Client: The target is an ESX-1 secretion-associated protein from Streptosporangium.

Target sequence: MERVLGVDEGSYITAAKALKEAADSFGQHTDALLAAIAGGGRSPWGIGVIGLAMDEVNERLGQACHHVRHNLDTTCEALLTTADHHADTRLVITDAMRALGREPENG

Starting minibinder sequence: MEEHLRRLETIKNDLETLYSLAESIRDNTRDDRVSSAASTLMRDIEDMYSKAEDSERVTRIMMA

This is the structural model for those sequences.
């Protein structure tokens, strides 16, 4: 049994939607982590040499989360837009072939 | 569609960096709430990485 249709627009849309749902969960848990780190008004790793290093790690985490959230949002939107455009193009070509031949599979 | 593959690769690279940062936070705090939230985020990162790979695979198939 050959599964060709399972790797076309449907599979593309399904993969993009799964990534977007994971991105939404990631965003919520990012916010929870950053709030927990900030929550007591004191650093959860203390002060001193280790605390300074972890403050830098936390700053880098925030920057990385911001970049990832933005890139995910942009990429998921682009993937879904491409899927819609691809489906529309296929319909136009199919209609044109039908108008020209009436019955395109007369082999 | 080549641009989509570049975006997904960039995302995967960023996720690797973020995983390492979250791991450092998990391992260097005594606050159970912070540690637990970091662990939860790490699971999300693994899931997103897998889903980005899925998107890359189907994108390459559509490009063929």
């Amino acid at each position: 049994m050959e599964r060709v249709l399972g790797v076309d627009e449907g599979s593309y849309i399904t993969a993009a939607k799964a990534l977007k749902e994971a991105a939404d969960s990631f965003g919520q848990h990012t916010d929870a982590l950053l709030a927990a780190i900030a929550g007591g008004g004191r650093s959860p790793w203390g002060i001193g040499v280790i605390g300074l290093a972890m403050d830098e790690v936390n700053e880098r985490l925030g920057q990385a989360c911001h970049h990832v959230r933005h890139n995910l949002d942009t990429t998921c939107e682009a993937l879904l837009t491409t899927a819609d455009h691809h489906a529309d193009t296929r319909l136009v070509i199919t209609d044109a072939m039908r108008a020209l031949g009436r019955e395109p599979e007369n082999g | 569609m080549e641009e989509h593959l570049r975006r997904l690769e960039t995302i995967k690279n960023d996720l690797e960096t973020l995983y390492s940062l979250a791991e450092s936070i998990r391992d260097n705090t005594r606050d159970d709430r912070v540690s637990s939230a970091a662990s939860t985020l790490m699971r999300d990162i693994e899931d997103m990485y897998s889903k980005a790979e899925d998107s890359e695979r189907v994108t390459r198939i559509m490009m063929a």

Consultant: Every structure and binding outcome here is a prediction from modeled complexes, not a measurement.

Client: Would a candidate with I to F at position 11 and T to K at position 59 outcompete the starting design, our baseline?

Consultant: No, it is predicted to lose badly. The binder's I11 rests against target N71, L72 and T75, and its T59 against target Y12, but the candidate has no reliable pose. The ring may be too bulky or the charge unwelcome; I cannot separate the two.

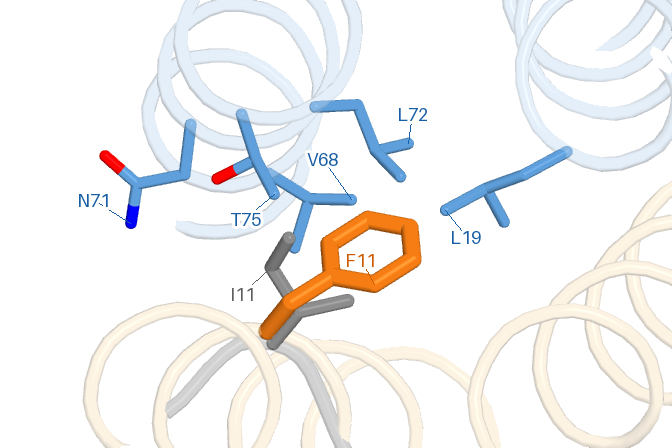
I to F at position 11, overlaid on the earlier pose near target N71, L72 and T75, with the old side chain gray, the new one orange and target residues blue. Dashes in these pictures mark polar contacts in a single prediction; the text counts only contacts that most of the models share.

Client: Would I to Y at position 25 with M to E at position 62 hurt the binder's grip?

Consultant: Yes, the predicted grip weakens sharply. The binder's Y25 keeps the contacts of I25 with target I37, W45, V57 and L61, and adds hydrogen bonding to target N58, but nearby packing is disturbed. Meanwhile, binder position 62 trades contact with target Y12 for a negative charge beside target E9. Crowding, repulsion or both could be responsible.

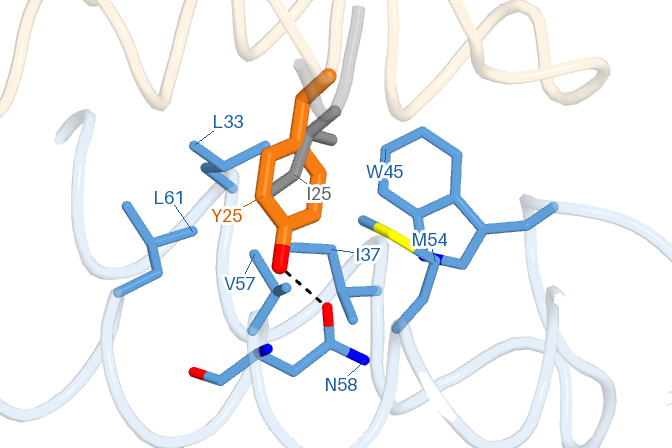
I to Y at position 25, with target I37, W45, V57, N58 and L61.

Client: Does I to T at position 11 with L to N at position 21 hurt binding?

Consultant: Yes, predicted binding suffers greatly, and no dependable pose emerges. The binder's I11 covers target L72 and its neighbors, while its L21 lies against target V57, R60 and L61. Making both polar probably sacrifices hydrophobic packing, though their shares of the loss are unknown.

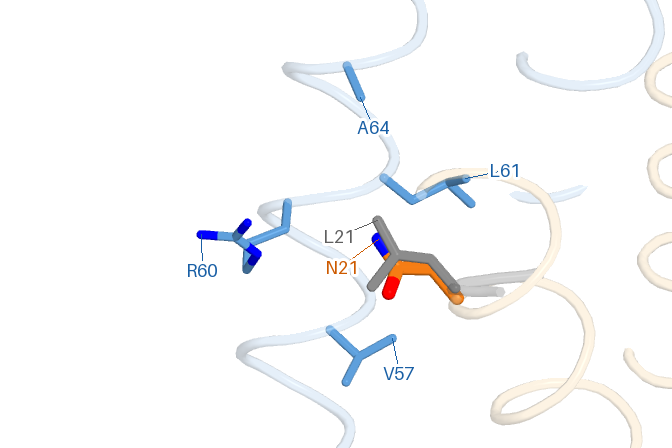
L to N at position 21, with target V57, R60, L61 and A64.

Client: Could you advise me whether L to H at position 18 weakens or strengthens the grip?

Consultant: It weakens the predicted grip considerably. Like the leucine, the binder's H18 sits among target F26, L61, A64 and C65, and it adds a hydrogen bond to target T30. I infer that this bond cannot repay the cost of putting a polar ring in such a hydrophobic spot.

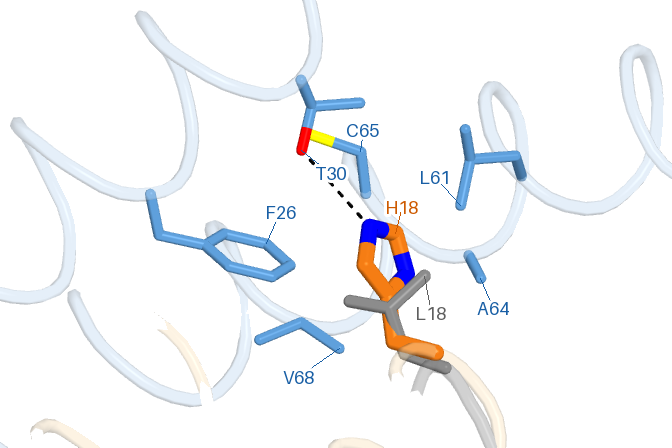
L to H at position 18, with target F26, T30, L61, A64 and C65.

Client: Does a candidate with T to Y at position 17 and I to R at position 61 outperform the baseline?

Consultant: Yes, it is predicted to bind better and becomes the baseline. The binder's T17 has no consistent partner, whereas Y17 reaches target A64. Binder position 61 exchanges packing against target V7 for a salt bridge with target D8. Added surface and complementary charge are both plausible benefits, but neither is isolated.

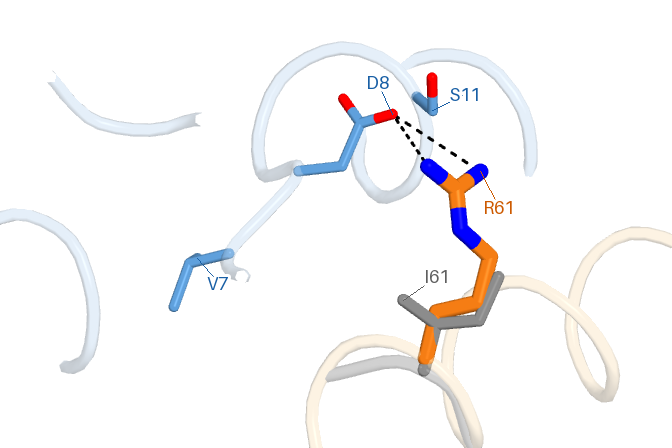
I to R at position 61, with target V7, D8 and S11.

Client: What does R to K at position 7 with D to N at position 14 do to the strength of the complex?

Consultant: Nothing notable is predicted, so the baseline stays. Binder position 7 keeps its positive charge and its contact with target T75. Binder position 14 remains against target V68, while its hydrogen bond moves from target H67 to N71, apparently an even exchange.

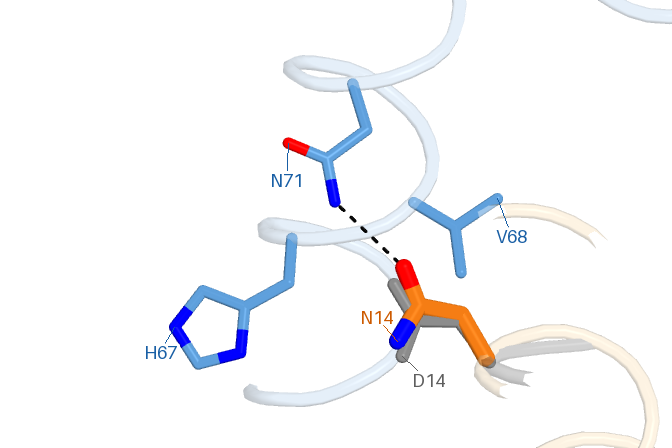
D to N at position 14, with target H67, V68 and N71.

Client: Would a candidate with L to A at position 21 outcompete the baseline?

Consultant: No, it is expected to lose by a wide margin. The binder's L21 fits against target V57, R60 and L61, while alanine only grazes V57 and L61. The binder's I25 also loses target V57. This patch seems to need a substantial hydrophobic side chain.

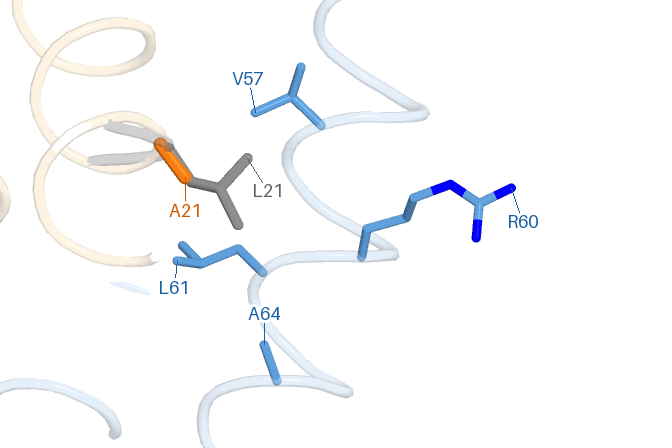
L to A at position 21, with target V57, R60, L61 and A64.

Client: Would M to A at position 48 hurt the binder's grip?

Consultant: No, it improves the predicted grip, and this candidate becomes the baseline. The binder's M48 contacts target A22, A23, F26 and L72, whereas A48 merely brushes target L19 and A22. Elsewhere, binder L15 gains contact with target V68, and binder S55 forms a hydrogen bond to the backbone of target A15. Perhaps removing the methionine's bulk lets both binder helices settle better.

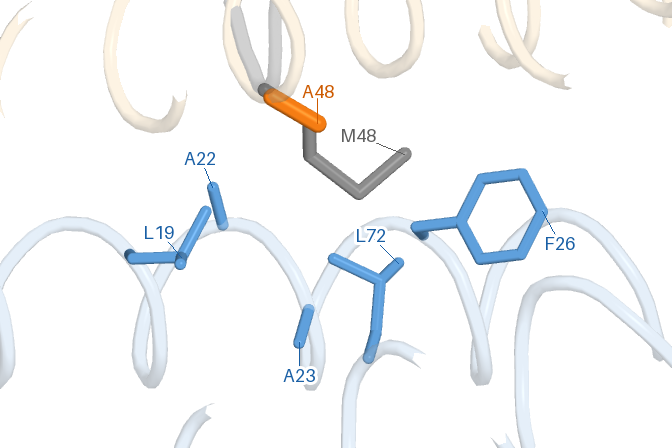
M to A at position 48, with target L19, A22, A23, F26 and L72.

Client: Does D to N at position 14 with T to I at position 59 hurt binding?

Consultant: No, predicted binding is essentially unchanged, and neither is kept. Binder position 14 still touches target V68, and position 59 still touches target Y12. The binder's R30 gains a backbone hydrogen bond with target P44, while its M1, S55 and M62 lose contacts, with no evident net effect.

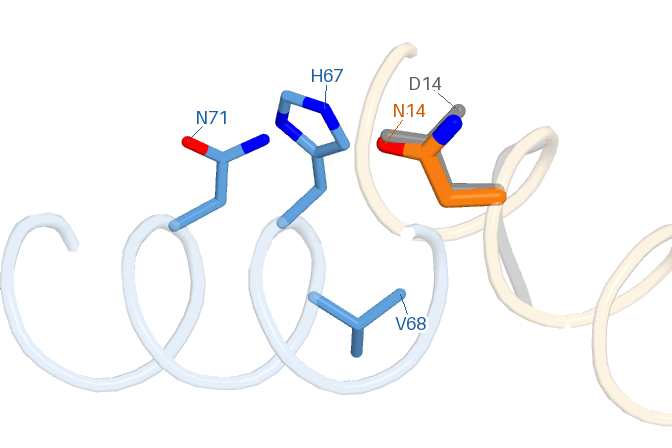
D to N at position 14, with target H67, V68 and N71.

Client: Does D to N at position 31 with A to E at position 38 weaken or strengthen the grip?

Consultant: Neither, the predicted grip is about the same, and the baseline stays. In the baseline, binder D31 skims target P44 and binder A38 rests on target L33. The candidate adopts a different pose, with N31 against target T82 and E38 against target T75, so the tie says little about what the original arrangement tolerates.

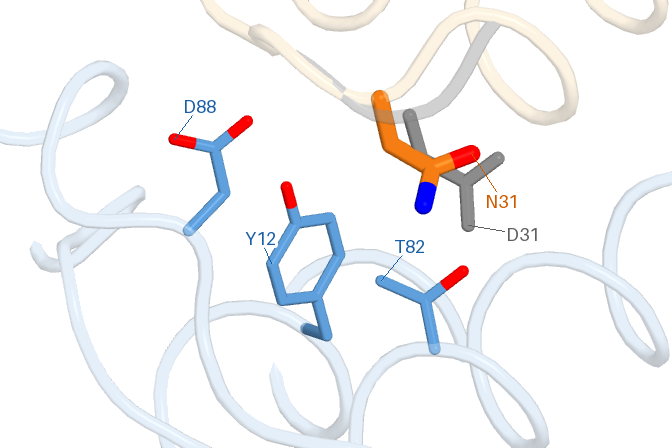
D to N at position 31, with the old binder overlaid on the new pose near target Y12, T82 and D88.

Client: Does a candidate with R to K at position 7 and R to V at position 30 outperform the baseline?

Consultant: No, they are predicted to perform alike, so neither is adopted. The binder's K7 has only a light hold on target T75 and A78. In the binder's loop, R30 hardly reaches target P44, whereas V30 packs against target P44 and W45 and shares a backbone hydrogen bond with P44. That closer fit brings the pair no visible advantage.

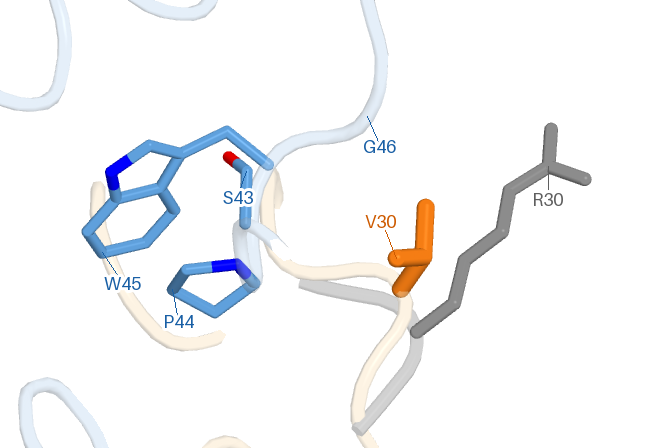
R to V at position 30, with target S43, P44, W45 and G46.

Client: What does T to I at position 59 do to the complex by itself?

Consultant: Nothing notable in the prediction, and the baseline stands. Both side chains branch close to the backbone and lean on target Y12, which suggests that threonine's hydroxyl is dispensable. The changes elsewhere match those seen when N14 accompanies this substitution.

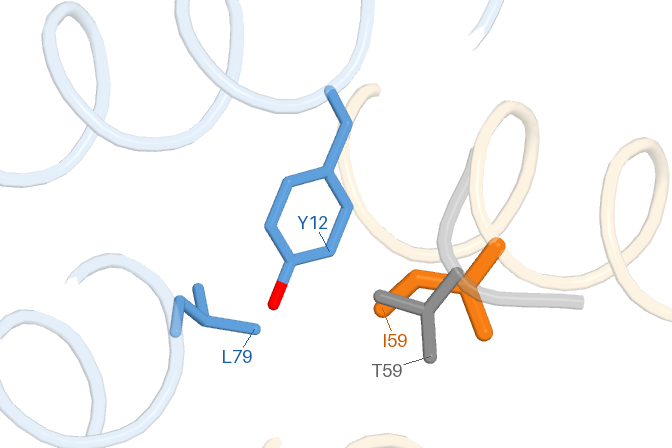
T to I at position 59, with target Y12 and L79.

Client: Would a candidate with S to L at position 55 outcompete the baseline?

Consultant: No, it is predicted to lose. The binder's L55 replaces the hydrogen bond to target A15's backbone with packing against target Y12, A15, A16 and L79. However, binder L8 loses target T75, T59 loses target Y12, and M62 loses target H86. Leucine's branched shape may disturb the surrounding fit.

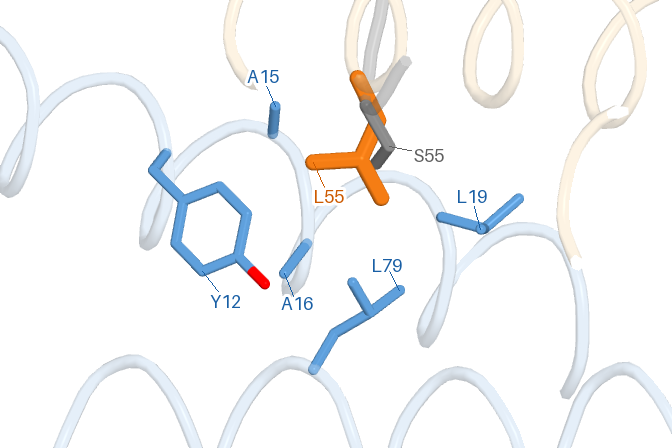
S to L at position 55, with target Y12, A15, A16 and L79.

Client: Would R to K at position 7 with S to I at position 24 hurt the grip?

Consultant: No, predicted binding holds steady, and the baseline is retained. The binder's K7 stays on target T75. Its I24 lies against target M54 and V57, which serine scarcely reaches. That hydrophobic pairing looks suitable, and the contacts do not explain why no gain follows.

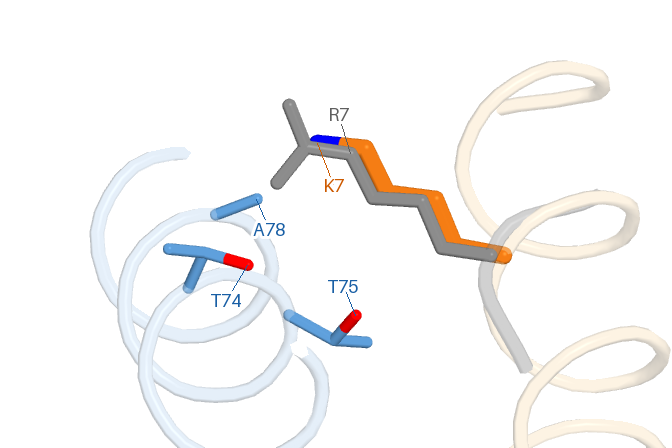
R to K at position 7, with target T74, T75 and A78.

Client: Does R to K at position 7 with S to M at position 55 hurt binding?

Consultant: No, it is expected to be essentially unchanged, so the baseline stays. The binder's K7 sits loosely by target T75 and A78. Its M55 gives up the serine's hydrogen bond and meets the same target residues as leucine, without the losses elsewhere. That bond therefore seems dispensable, and a flexible chain may fit more easily, although K7 complicates the comparison.

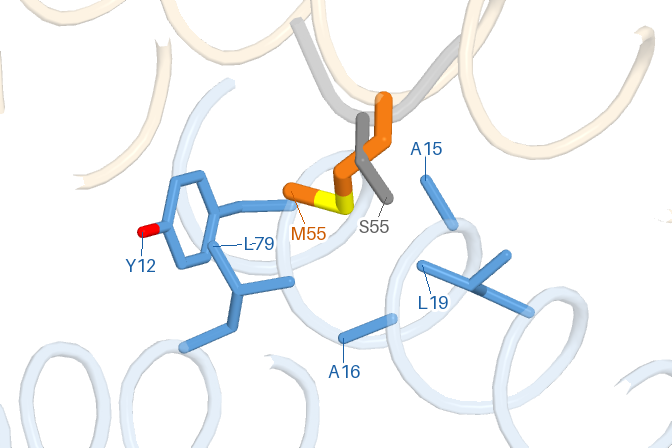
S to M at position 55, with target Y12, A15, A16 and L79.

Client: Could you tell me whether L to M at position 21 with V to I at position 58 weakens or strengthens the grip?

Consultant: It weakens the modeled grip. The binder's M21 keeps target V57, R60 and L61, and its I58 keeps target S11 and Y12. Yet binder Y17 loses target A64, L18 loses target L61, and S55 loses its hydrogen bond, despite new contacts at T29 and T59. Small shape changes may unsettle the neighbors, but either substitution could be the cause.

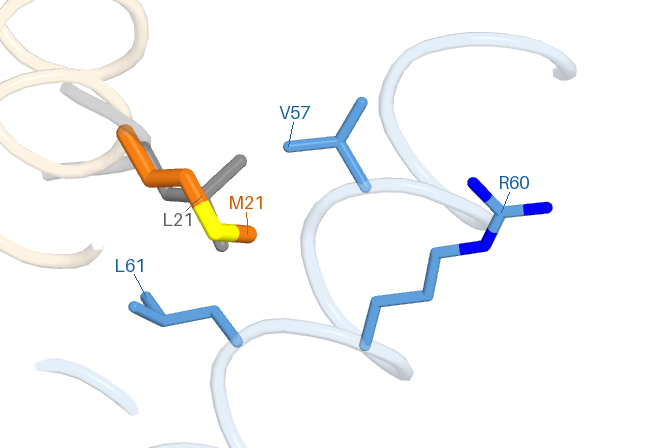
L to M at position 21, with target V57, R60 and L61.

Client: Does a candidate with only R to K at position 7 outperform the baseline?

Consultant: No, their predicted binding is alike, and arginine stays. Either long side chain can rest on target T75. Binder R30 gains a backbone hydrogen bond with target P44, while the salt bridge from binder R61 to target D8 disappears, so that bridge may not be essential.

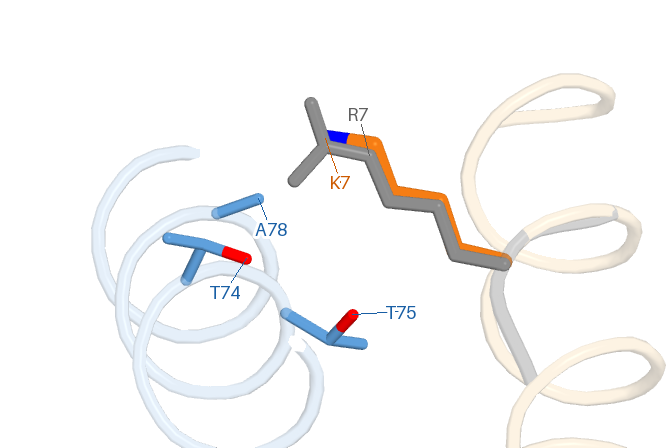
R to K at position 7, with target T74, T75 and A78.

Client: Which design is best overall?

Consultant: The one carrying T to Y at position 17, M to A at position 48 and I to R at position 61. It is predicted to bind far better than the start, with a confidently modeled interface.

Final sequence: MEEHLRRLETIKNDLEYLYSLAESIRDNTRDDRVSSAASTLMRDIEDAYSKAEDSERVTRRMMA

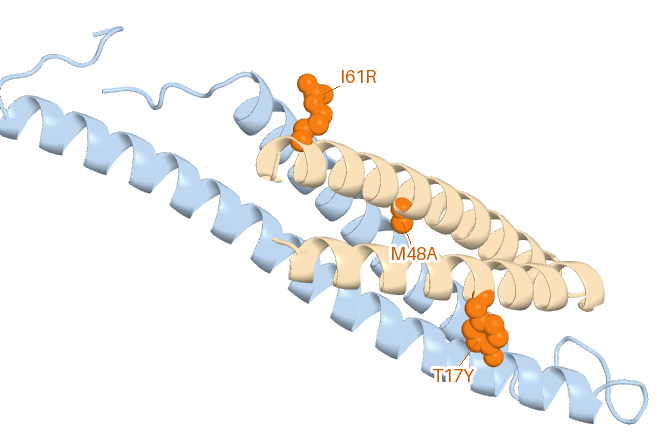
The whole final complex, with the target pale blue, the binder pale orange and the side chains that differ from the start as orange spheres.

Client: What does this target want from a binder?

Consultant: The predictions favor a well-fitted hydrophobic stripe on the binder's first helix. The clearest preferences are leucine at 18, against target F26, L61, A64 and C65, and leucine at 21, against target V57, R60 and L61. Isoleucines at 11 and 25 extend the stripe toward target L72 and W45, though their evidence comes from paired substitutions.

On the second helix, binder L41 and I45 cover target F26, and binder D44 hydrogen-bonds to target S25 and H29, all untested by substitution. The predictions favor small alanine over methionine at binder position 48, and favor Y17 and R61 as a pair, facing target A64 and D8. Binder positions 7, 14 and 59 accept similar side chains, while extra hydrophobic contact at 24 and 30 shows no benefit.

They argue against a polar ring at binder position 18, a shortened side chain at 21, leucine at 55 and, less certainly, negative charge near target E9. More contact at one position is no guarantee of stronger predicted binding; what seems to matter is how the whole binder sits.